The binder covers a patch of β-sheet and neighboring loops on the iron-sulfur cluster assembly protein CyaY from Buchnera aphidicola. Nonpolar side chains lie among polar and charged ones on this surface, and the 93-residue minibinder faces it with its third and fourth helices. Every structure and binding outcome here is computed, and none is measured.

Target sequence: MKKNNSNPLKINEYHTLVNKLFLLIEENIDKNQEKCDIDCELHHNMLIINLNNTNQVIINKQESLKQIWLATKKNGYHFEYINKQWICNRTKKDFWNVLQESCVYQTNKCIQFLKNIY

Starting binder: QKESTRRAIKEIEEVSSEVLKKIKDKERRAEKQKLVNKFFELLYKELGKNKKFLKIIRAFSDVLRGMLENDDDPEDIIDFLLSLLSEVRKEEQ

Computed backbone of the complex, before any changes:
């Protein structure tokens, strides 16, 4: 029986990757707070992004599945770590593209997320 | 203040009840029902203690309704709701 090599993460590796992801999201938002009406609140199991006081993006850990979930009023996405990227298992979209799409519309194209912050 | 929070909780109750009915497996539905009941017990205990809960509850109610309208997997919707439990238990002292 062939293991699914796209999801052989150990739990320690999952946590390291998720912590790194959440840190990058926070850094992106911090750099844009003066320009954009956006902030985030980091909680133990999730990160909540507030957009213009009326919309939220919730990014939460699904530890048992080793997934990251991103949810908005309109859509929910489930991401698996594949080939060093968080990829949605239904749409095949990259996490950062989904996050960008979810936030850009609500902030009047004010914010742009970068995977690598110089 | 308190009325806005109770309206959001009532909405979460309605959405969760509707979602639970969509779980076909009786045993799994009963399991999720127990967890949802526990969730609300803890939520009501913490109501009024932490103003952060109002913002979180509102965000969850909106997102849960969206997931239900998108016909997402009912167990995923319940698991998303239950993820709030970890925040309730991790309230700072």
């Amino acid at each position: 029986m062939k293991k699914n090599n796209s999801n052989p993460l150990k739990i320690n590796e999952y946590h390291t990757l998720v912590n790194k992801l959440f840190l990058l999201i926070e850094e992106n938002i911090d750099k844009n707070q003066e320009k954009c009406d956006i902030d985030c609140e980091l909680h133990h199991n999730m990160l909540i992004i507030n957009l213009n006081n009326t919309n939220q993006v919730i990014i939460n850990k699904q530890e048992s599945l080793k997934q990251i979930w991103l949810a908005t009023k309109k859509n929910g996405y489930h991401f698996e770590y594949i080939n060093k990227q968080w990829i949605c298992n239904r749409t095949k979209k990259d996490f950062w593209n989904v996050l960008q799409e979810s936030c850009v519309y609500q902030t009047n194209k004010c914010i742009q997320f970068l995977k690598n912050i110089y | 203040q308190k009325e806005s929070t109770r309206r959001a909780i009532k909405e979460i109750e309605e959405v969760s009840s509707e979602v639970l009915k969509k779980i076909k497996d009786k045993e799994r539905r009963a399991e999720k029902q127990k967890l949802v009941n526990k969730f609300f017990e803890l939520l009501y205990k913490e109501l009024g203690k932490n103003k952060k809960f109002l913002k979180i509850i509102r965000a969850f109610s909106d997102v849960l309704r969206g997931m239900l309208e998108n016909d997402d997997d009912p167990e995923d919707i319940i698991d998303f709701l239950l993820s709030l439990l970890s925040e309730v238990r991790k309230e700072e002292q």

Each variant is made from the baseline, the best design so far, and compared with it. Replacements are always in the binder.

Is Glu27→Lys predicted to be a gain-of-affinity replacement? Glu27 sits in a binder loop and has no lasting contact with the target.

Prediction: No, affinity is about unchanged, and the baseline stays. Lysine finds no partner either, so the charge reversal probably lies too far away to matter.

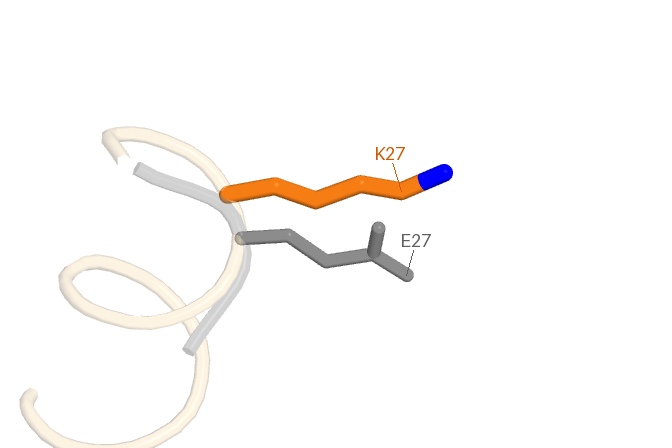
Glu27→Lys, with the old side chain gray and the new one orange; target residues, blue in the close-ups, are too distant to appear here. Dashes in these pictures mark polar contacts in a single prediction; some don't hold up in repeat predictions, and the text doesn't count them.

Is the Leu84→Glu variant expected to bind the target worse? Leu84, on helix 4, only grazes the target's Met46.

Prediction: Yes, worse, and the variant is dropped. No reliable binding arrangement emerges. A carboxylate may be costly beside a nonpolar methionine, or the leucine may support the binder's own fold.

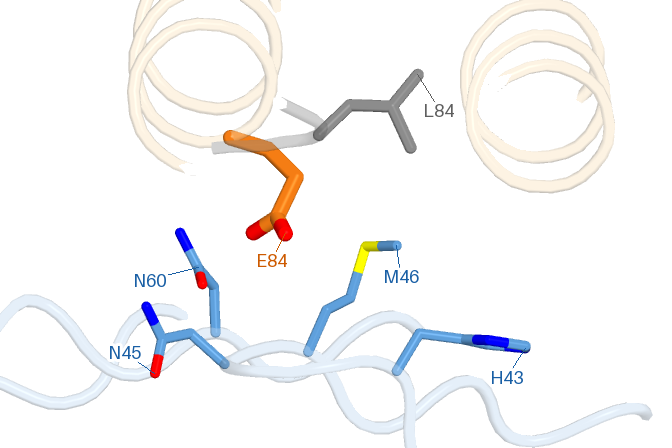
Leu84→Glu near the target's His43, Asn45, Met46 and Asn60.

How does predicted affinity change with Ile56→Trp/Gly66→Gln? On helix 3, Ile56 rests against the target's His43 and Ile48, while Gly66 brushes its Lys73.

Prediction: It falls, so the baseline stands. The binder's placement becomes uncertain. Both replacements add bulk and either could crowd the interface, but their effects cannot be separated.

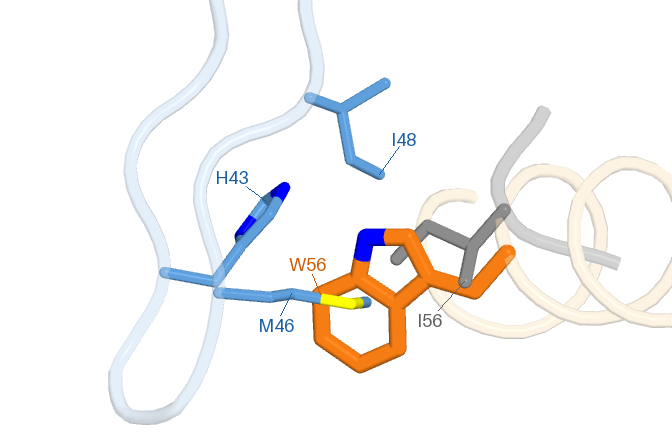
Ile56→Trp beside the target's His43, Met46 and Ile48.

Is Asp62→Asn/Lys90→Leu neutral for predicted binding? Asp62, on helix 3, lies against the target's Lys73, and Lys90, on helix 4, against its His44.

Prediction: No, it is beneficial, and both replacements enter the baseline. Asn62 hydrogen-bonds to the target's Gln56 and Thr54 backbone, while Leu90 keeps the His44 contact. The binder's Asp72 also gains a salt bridge to the target's Arg90. An amide can donate hydrogen bonds where a carboxylate only accepts them, which may help, though the credit belongs to the pair.

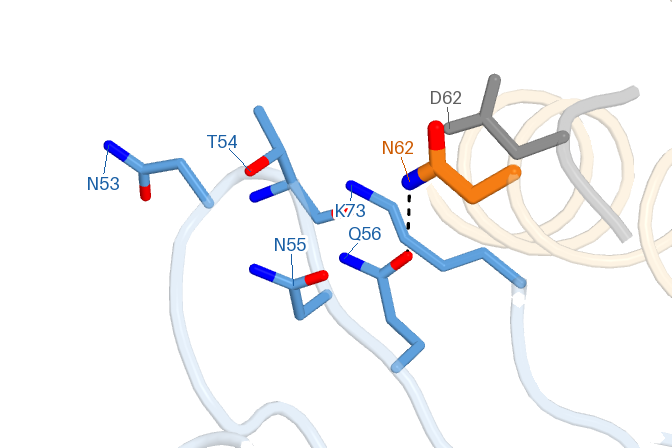
Asp62→Asn among the target's Asn53, Thr54, Asn55, Gln56 and Lys73.

Is Arg65→Ser predicted to bind better, worse or the same as the baseline? Arg65, on helix 3, makes no steady contact with the target.

Prediction: Better, and Ser65 is carried forward. Serine makes no steady contact either, so any effect is probably indirect. On helix 4, Asp79 now meets the target's Trp69, Phe80 meets its Ala71, and Ser83 hydrogen-bonds to its Asn60, while the bridge from the binder's Asp72 disappears.

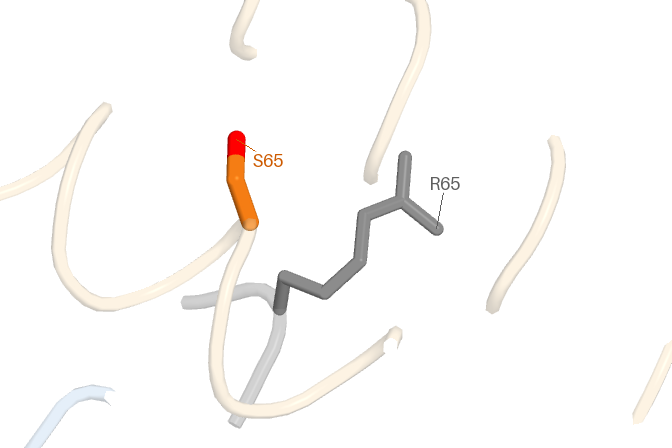
Arg65→Ser, with no target residue near enough to be drawn.

Does Ala59→Gly/Asp76→Glu bring a gain in predicted affinity? Ala59, on helix 3, nestles against the target's Ile48 and Gln56. Asp76, on helix 4, touches its His78 and forms a salt bridge with its Arg90.

Prediction: No, it greatly reduces affinity, and neither replacement is kept. The complex cannot be modelled with confidence. Glycine removes a packing methyl group and tends to loosen helices, while glutamate moves the charge outward; either could be responsible.

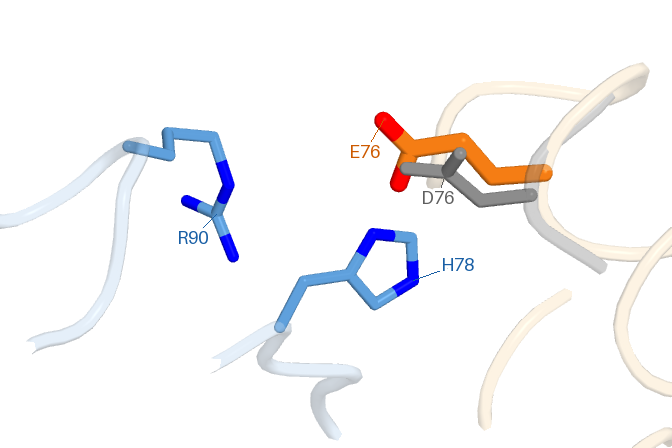
Asp76→Glu beside the target's His78 and Arg90.

Is the Asn62→Gly/Ser83→Ala variant expected to bind worse? Asn62 hydrogen-bonds to the target's Gln56, Lys73 and Thr54 backbone, and Ser83 to its Asn60.

Prediction: Yes, worse, leaving the baseline in place. Gly62 just reaches the target's Lys73, and Ala83 only skims its Met46. Losing the hydrogen bonds is the likely cost, although each position's share is unknown.

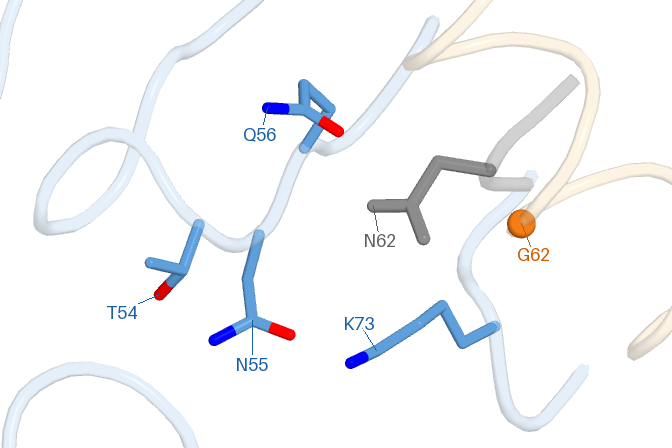
Asn62→Gly near the target's Thr54, Asn55, Gln56 and Lys73.

What happens to predicted affinity with Phe60→His? Phe60, on helix 3, presses against the target's Met46 and Ile58.

Prediction: It falls sharply, and phenylalanine stays. The binder no longer has a well-defined position on the target. Histidine is also aromatic, but smaller and more polar, which suggests that this patch favors a large hydrophobic ring.

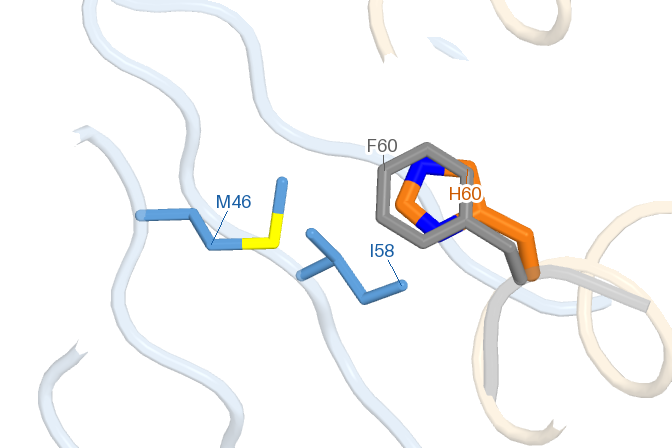
Phe60→His facing the target's Met46 and Ile58.

Is Glu87→Val a neutral change for modelled binding? Glu87, on helix 4, lies against the target's His43, His44 and Met46 and hydrogen-bonds to the backbone of its His44 and Asn45.

Prediction: No, it is strongly beneficial, and Val87 joins the baseline. Valine packs against the target's Met46. The binder's Leu90 gains a backbone hydrogen bond to the target's His44, and Asn62 shifts toward the target's Asn53 and Thr54. Glutamate's hydrogen bonds may not have repaid the cost of holding a charge away from water.

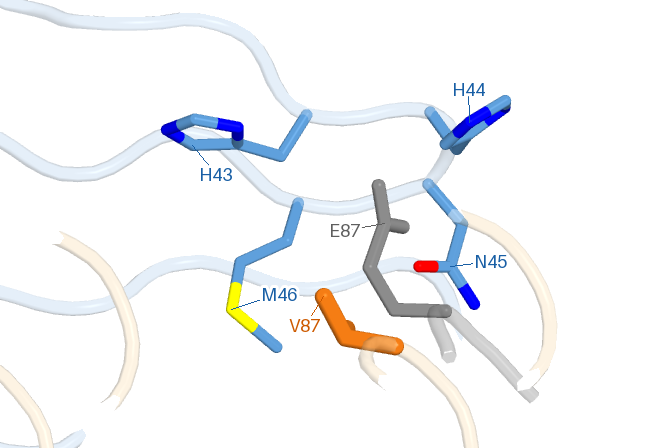
Glu87→Val beside the target's His43, His44, Asn45 and Met46.

Does Lys38→Glu/Asp79→Leu come out better, worse or the same in predicted binding? Lys38, on helix 2, has no regular target partner, and Asp79, on helix 4, leans on the target's Trp69.

Prediction: Worse, so the pair is set aside. Glu38 remains out of contact, while Leu79 touches the target's Gln62 as well as Trp69. However, the binder's Asp76 loses its bridge to the target's Arg90, and Asn70 its bond to the target's Lys73 backbone. These losses may outweigh the added packing.

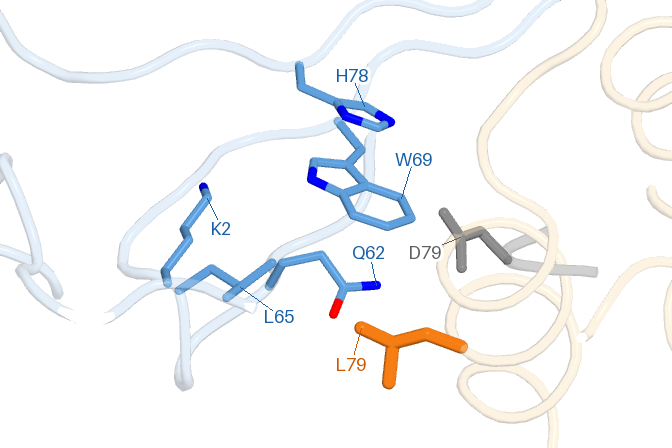
Asp79→Leu near the target's Gln62, Leu65, Trp69 and His78.

Is Ser17→Val/Lys55→Arg predicted to gain affinity? Ser17, on helix 1, has no stable contact with the target. Lys55, on helix 3, began in a salt bridge with the target's Glu41 but now hardly reaches it.

Prediction: Yes, affinity improves, and both replacements are adopted. Arg55 restores the bridge, plausibly through its longer reach and broad guanidinium group. Val17 stays off the interface, though a contribution through the binder's fold cannot be excluded.

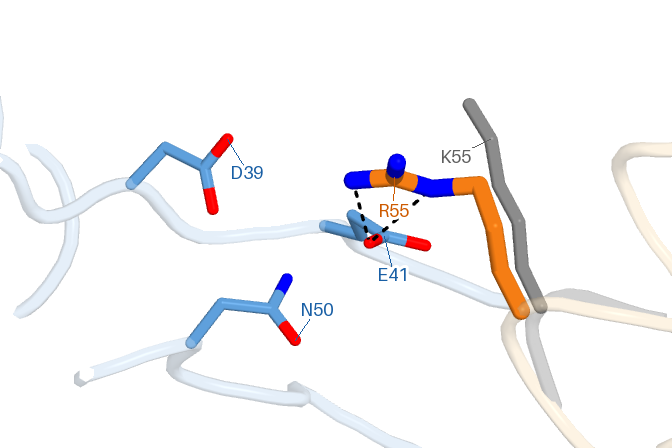
Lys55→Arg near the target's Asp39, Glu41 and Asn50.

Is the Phe60→Met/Phe80→Tyr variant expected to bind worse? Phe60 covers the target's Met46 and Ile58, and Phe80, on helix 4, covers its Ile58 and Ala71.

Prediction: Yes, far worse, and both phenylalanines remain. Met60 keeps the same partners, but Tyr80 retains only the target's Ala71, and the binder's Val87 loses touch with the target's His43. A flexible methionine may fill the space less well, or the tyrosine hydroxyl may disturb a nonpolar site.

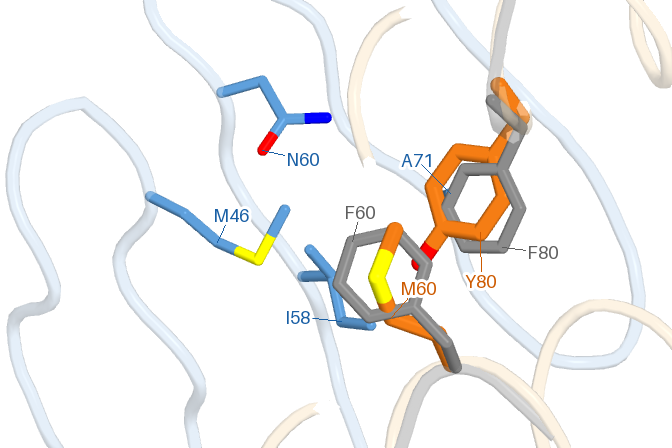
Phe60→Met/Phe80→Tyr over the target's Met46, Ile58, Asn60 and Ala71.

How does predicted affinity respond to Asn62→Ser? Asn62 now hydrogen-bonds to the target's Gln56 and Asn53 backbone and rests against its Thr54.

Prediction: It drops steeply, and asparagine is retained. Serine keeps only the bond to the target's Gln56. The binder's Ala59 also parts from Gln56, and Val87 from the target's His43. Like glycine earlier, serine seems too short to engage both the strand and the adjoining loop.

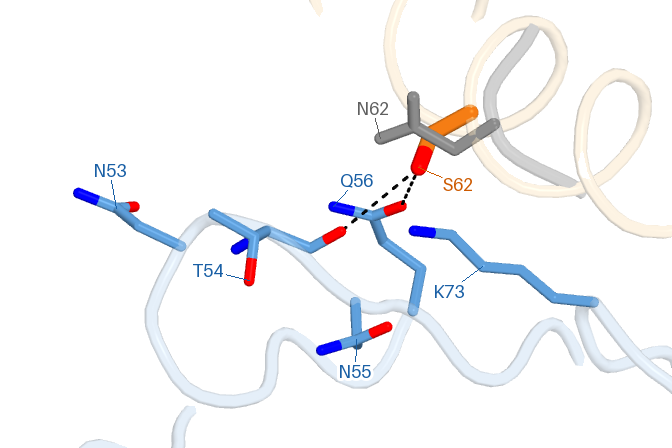
Asn62→Ser among the target's Asn53, Thr54, Asn55, Gln56 and Lys73.

Is Lys52→Arg/Ile56→Leu neutral as far as predicted binding goes? Both sit on helix 3, where Lys52 lightly touches the target's His43 and Ile56 packs against it.

Prediction: No, it is highly detrimental, and the baseline is unchanged. Arg52 gains a hydrogen bond to the target's His43, and Leu56 still packs there. The contacts do not explain the decline.

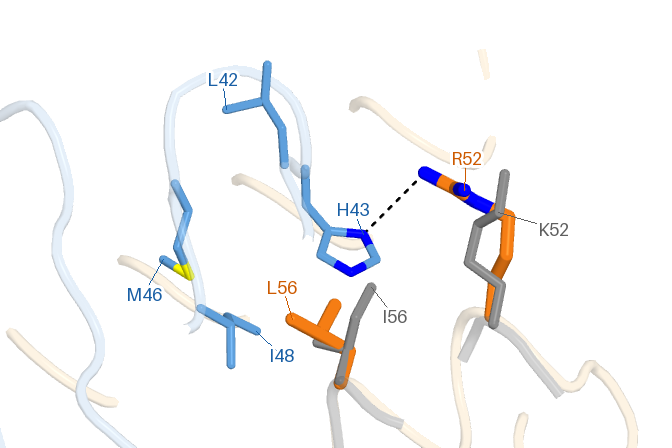
Lys52→Arg/Ile56→Leu near the target's Leu42, His43, Met46 and Ile48.

Is Ala59→Lys/Asn70→Asp better, worse or the same as the baseline in computed binding? Ala59 fits against the target's Ile48 and Gln56. Asn70, also on helix 3, hydrogen-bonds to the backbone of the target's Lys73 and Lys74.

Prediction: Much worse, and the variant is discarded. Lys59 gains a salt bridge to the target's Glu41 and a hydrogen bond to its Asn50, but the binder shifts. Asp70 has no steady partner, Asn62 leaves the target's Asn53 and Thr54, and Asp76 loses the target's Arg90. The long lysine may displace the helix, or losing the amide at position 70 may release it.

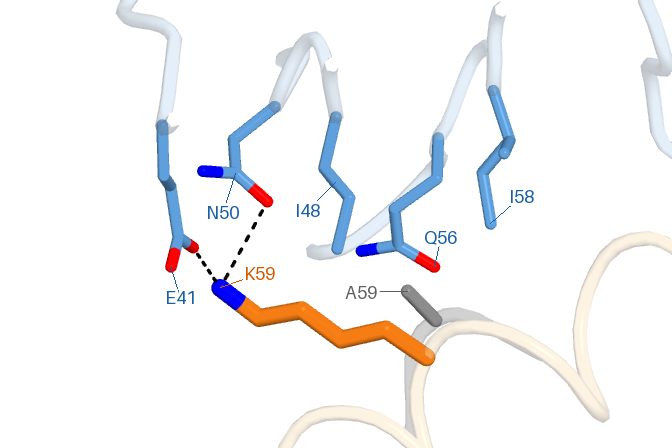
Ala59→Lys among the target's Glu41, Ile48, Asn50, Gln56 and Ile58.

Does Ile56→Leu/Phe60→Ser raise predicted affinity? Ile56 sits against the target's His43, and Phe60 against its Met46 and Ile58.

Prediction: No, it lowers affinity greatly, and the baseline holds. Leu56 keeps its contact, while Ser60 scarcely reaches the target's Ile58. Losing the hydrophobic ring fits the other results at position 60, but Leu56 has also appeared in another poor variant and may share the blame.

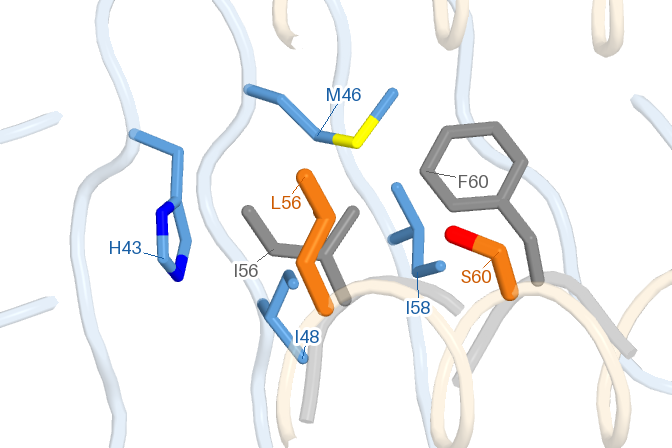
Ile56→Leu/Phe60→Ser beside the target's His43, Met46, Ile48 and Ile58.

The best design overall carries Ser17→Val/Lys55→Arg/Asp62→Asn/Arg65→Ser/Glu87→Val/Lys90→Leu. It is predicted to bind far better than the starting binder, with a confidently modelled interface.

Final binder: QKESTRRAIKEIEEVSVEVLKKIKDKERRAEKQKLVNKFFELLYKELGKNKKFLRIIRAFSNVLSGMLENDDDPEDIIDFLLSLLSVVRLEEQ

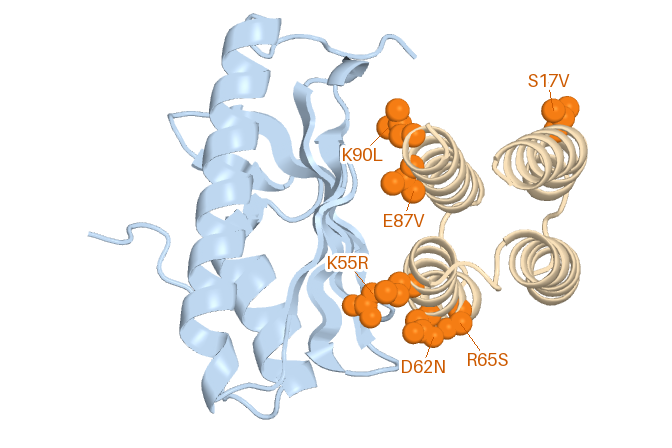
The final complex, with the target pale blue, the binder pale orange and side chains that differ from the start shown as orange spheres.

For this target, the predictions favor a hydrophobic center ringed by well-placed polar groups. The binder's Phe60, Val63 and Phe80 cover the patch formed by the target's Met46, Ile58 and Ala71. A compact nonpolar valine at binder position 87 extends that cover to the target's His43, with the binder's Leu90 against the neighboring His44. Single replacements give the clearest support to Phe60, Val87 and Asn62, whose amide links the target's Gln56 and Asn53 backbone. Ser65 is also favored, apparently indirectly.

Around the rim, the favored design pairs Arg55 with the target's Glu41, Asp76 with its Arg90, Ser83 with its Asn60, and Asn70 with the backbone of its Lys73 and Lys74. It keeps a small alanine at binder position 59 and isoleucine at 56. These preferences are less certain, because each was tested only alongside another replacement.

The predictions argue against polar side chains at binder position 60, glutamate at 84 or 87, and shortening Asn62. They also caution against judging a replacement by its own new contacts, since an added salt bridge or hydrogen bond can accompany weaker predicted binding overall.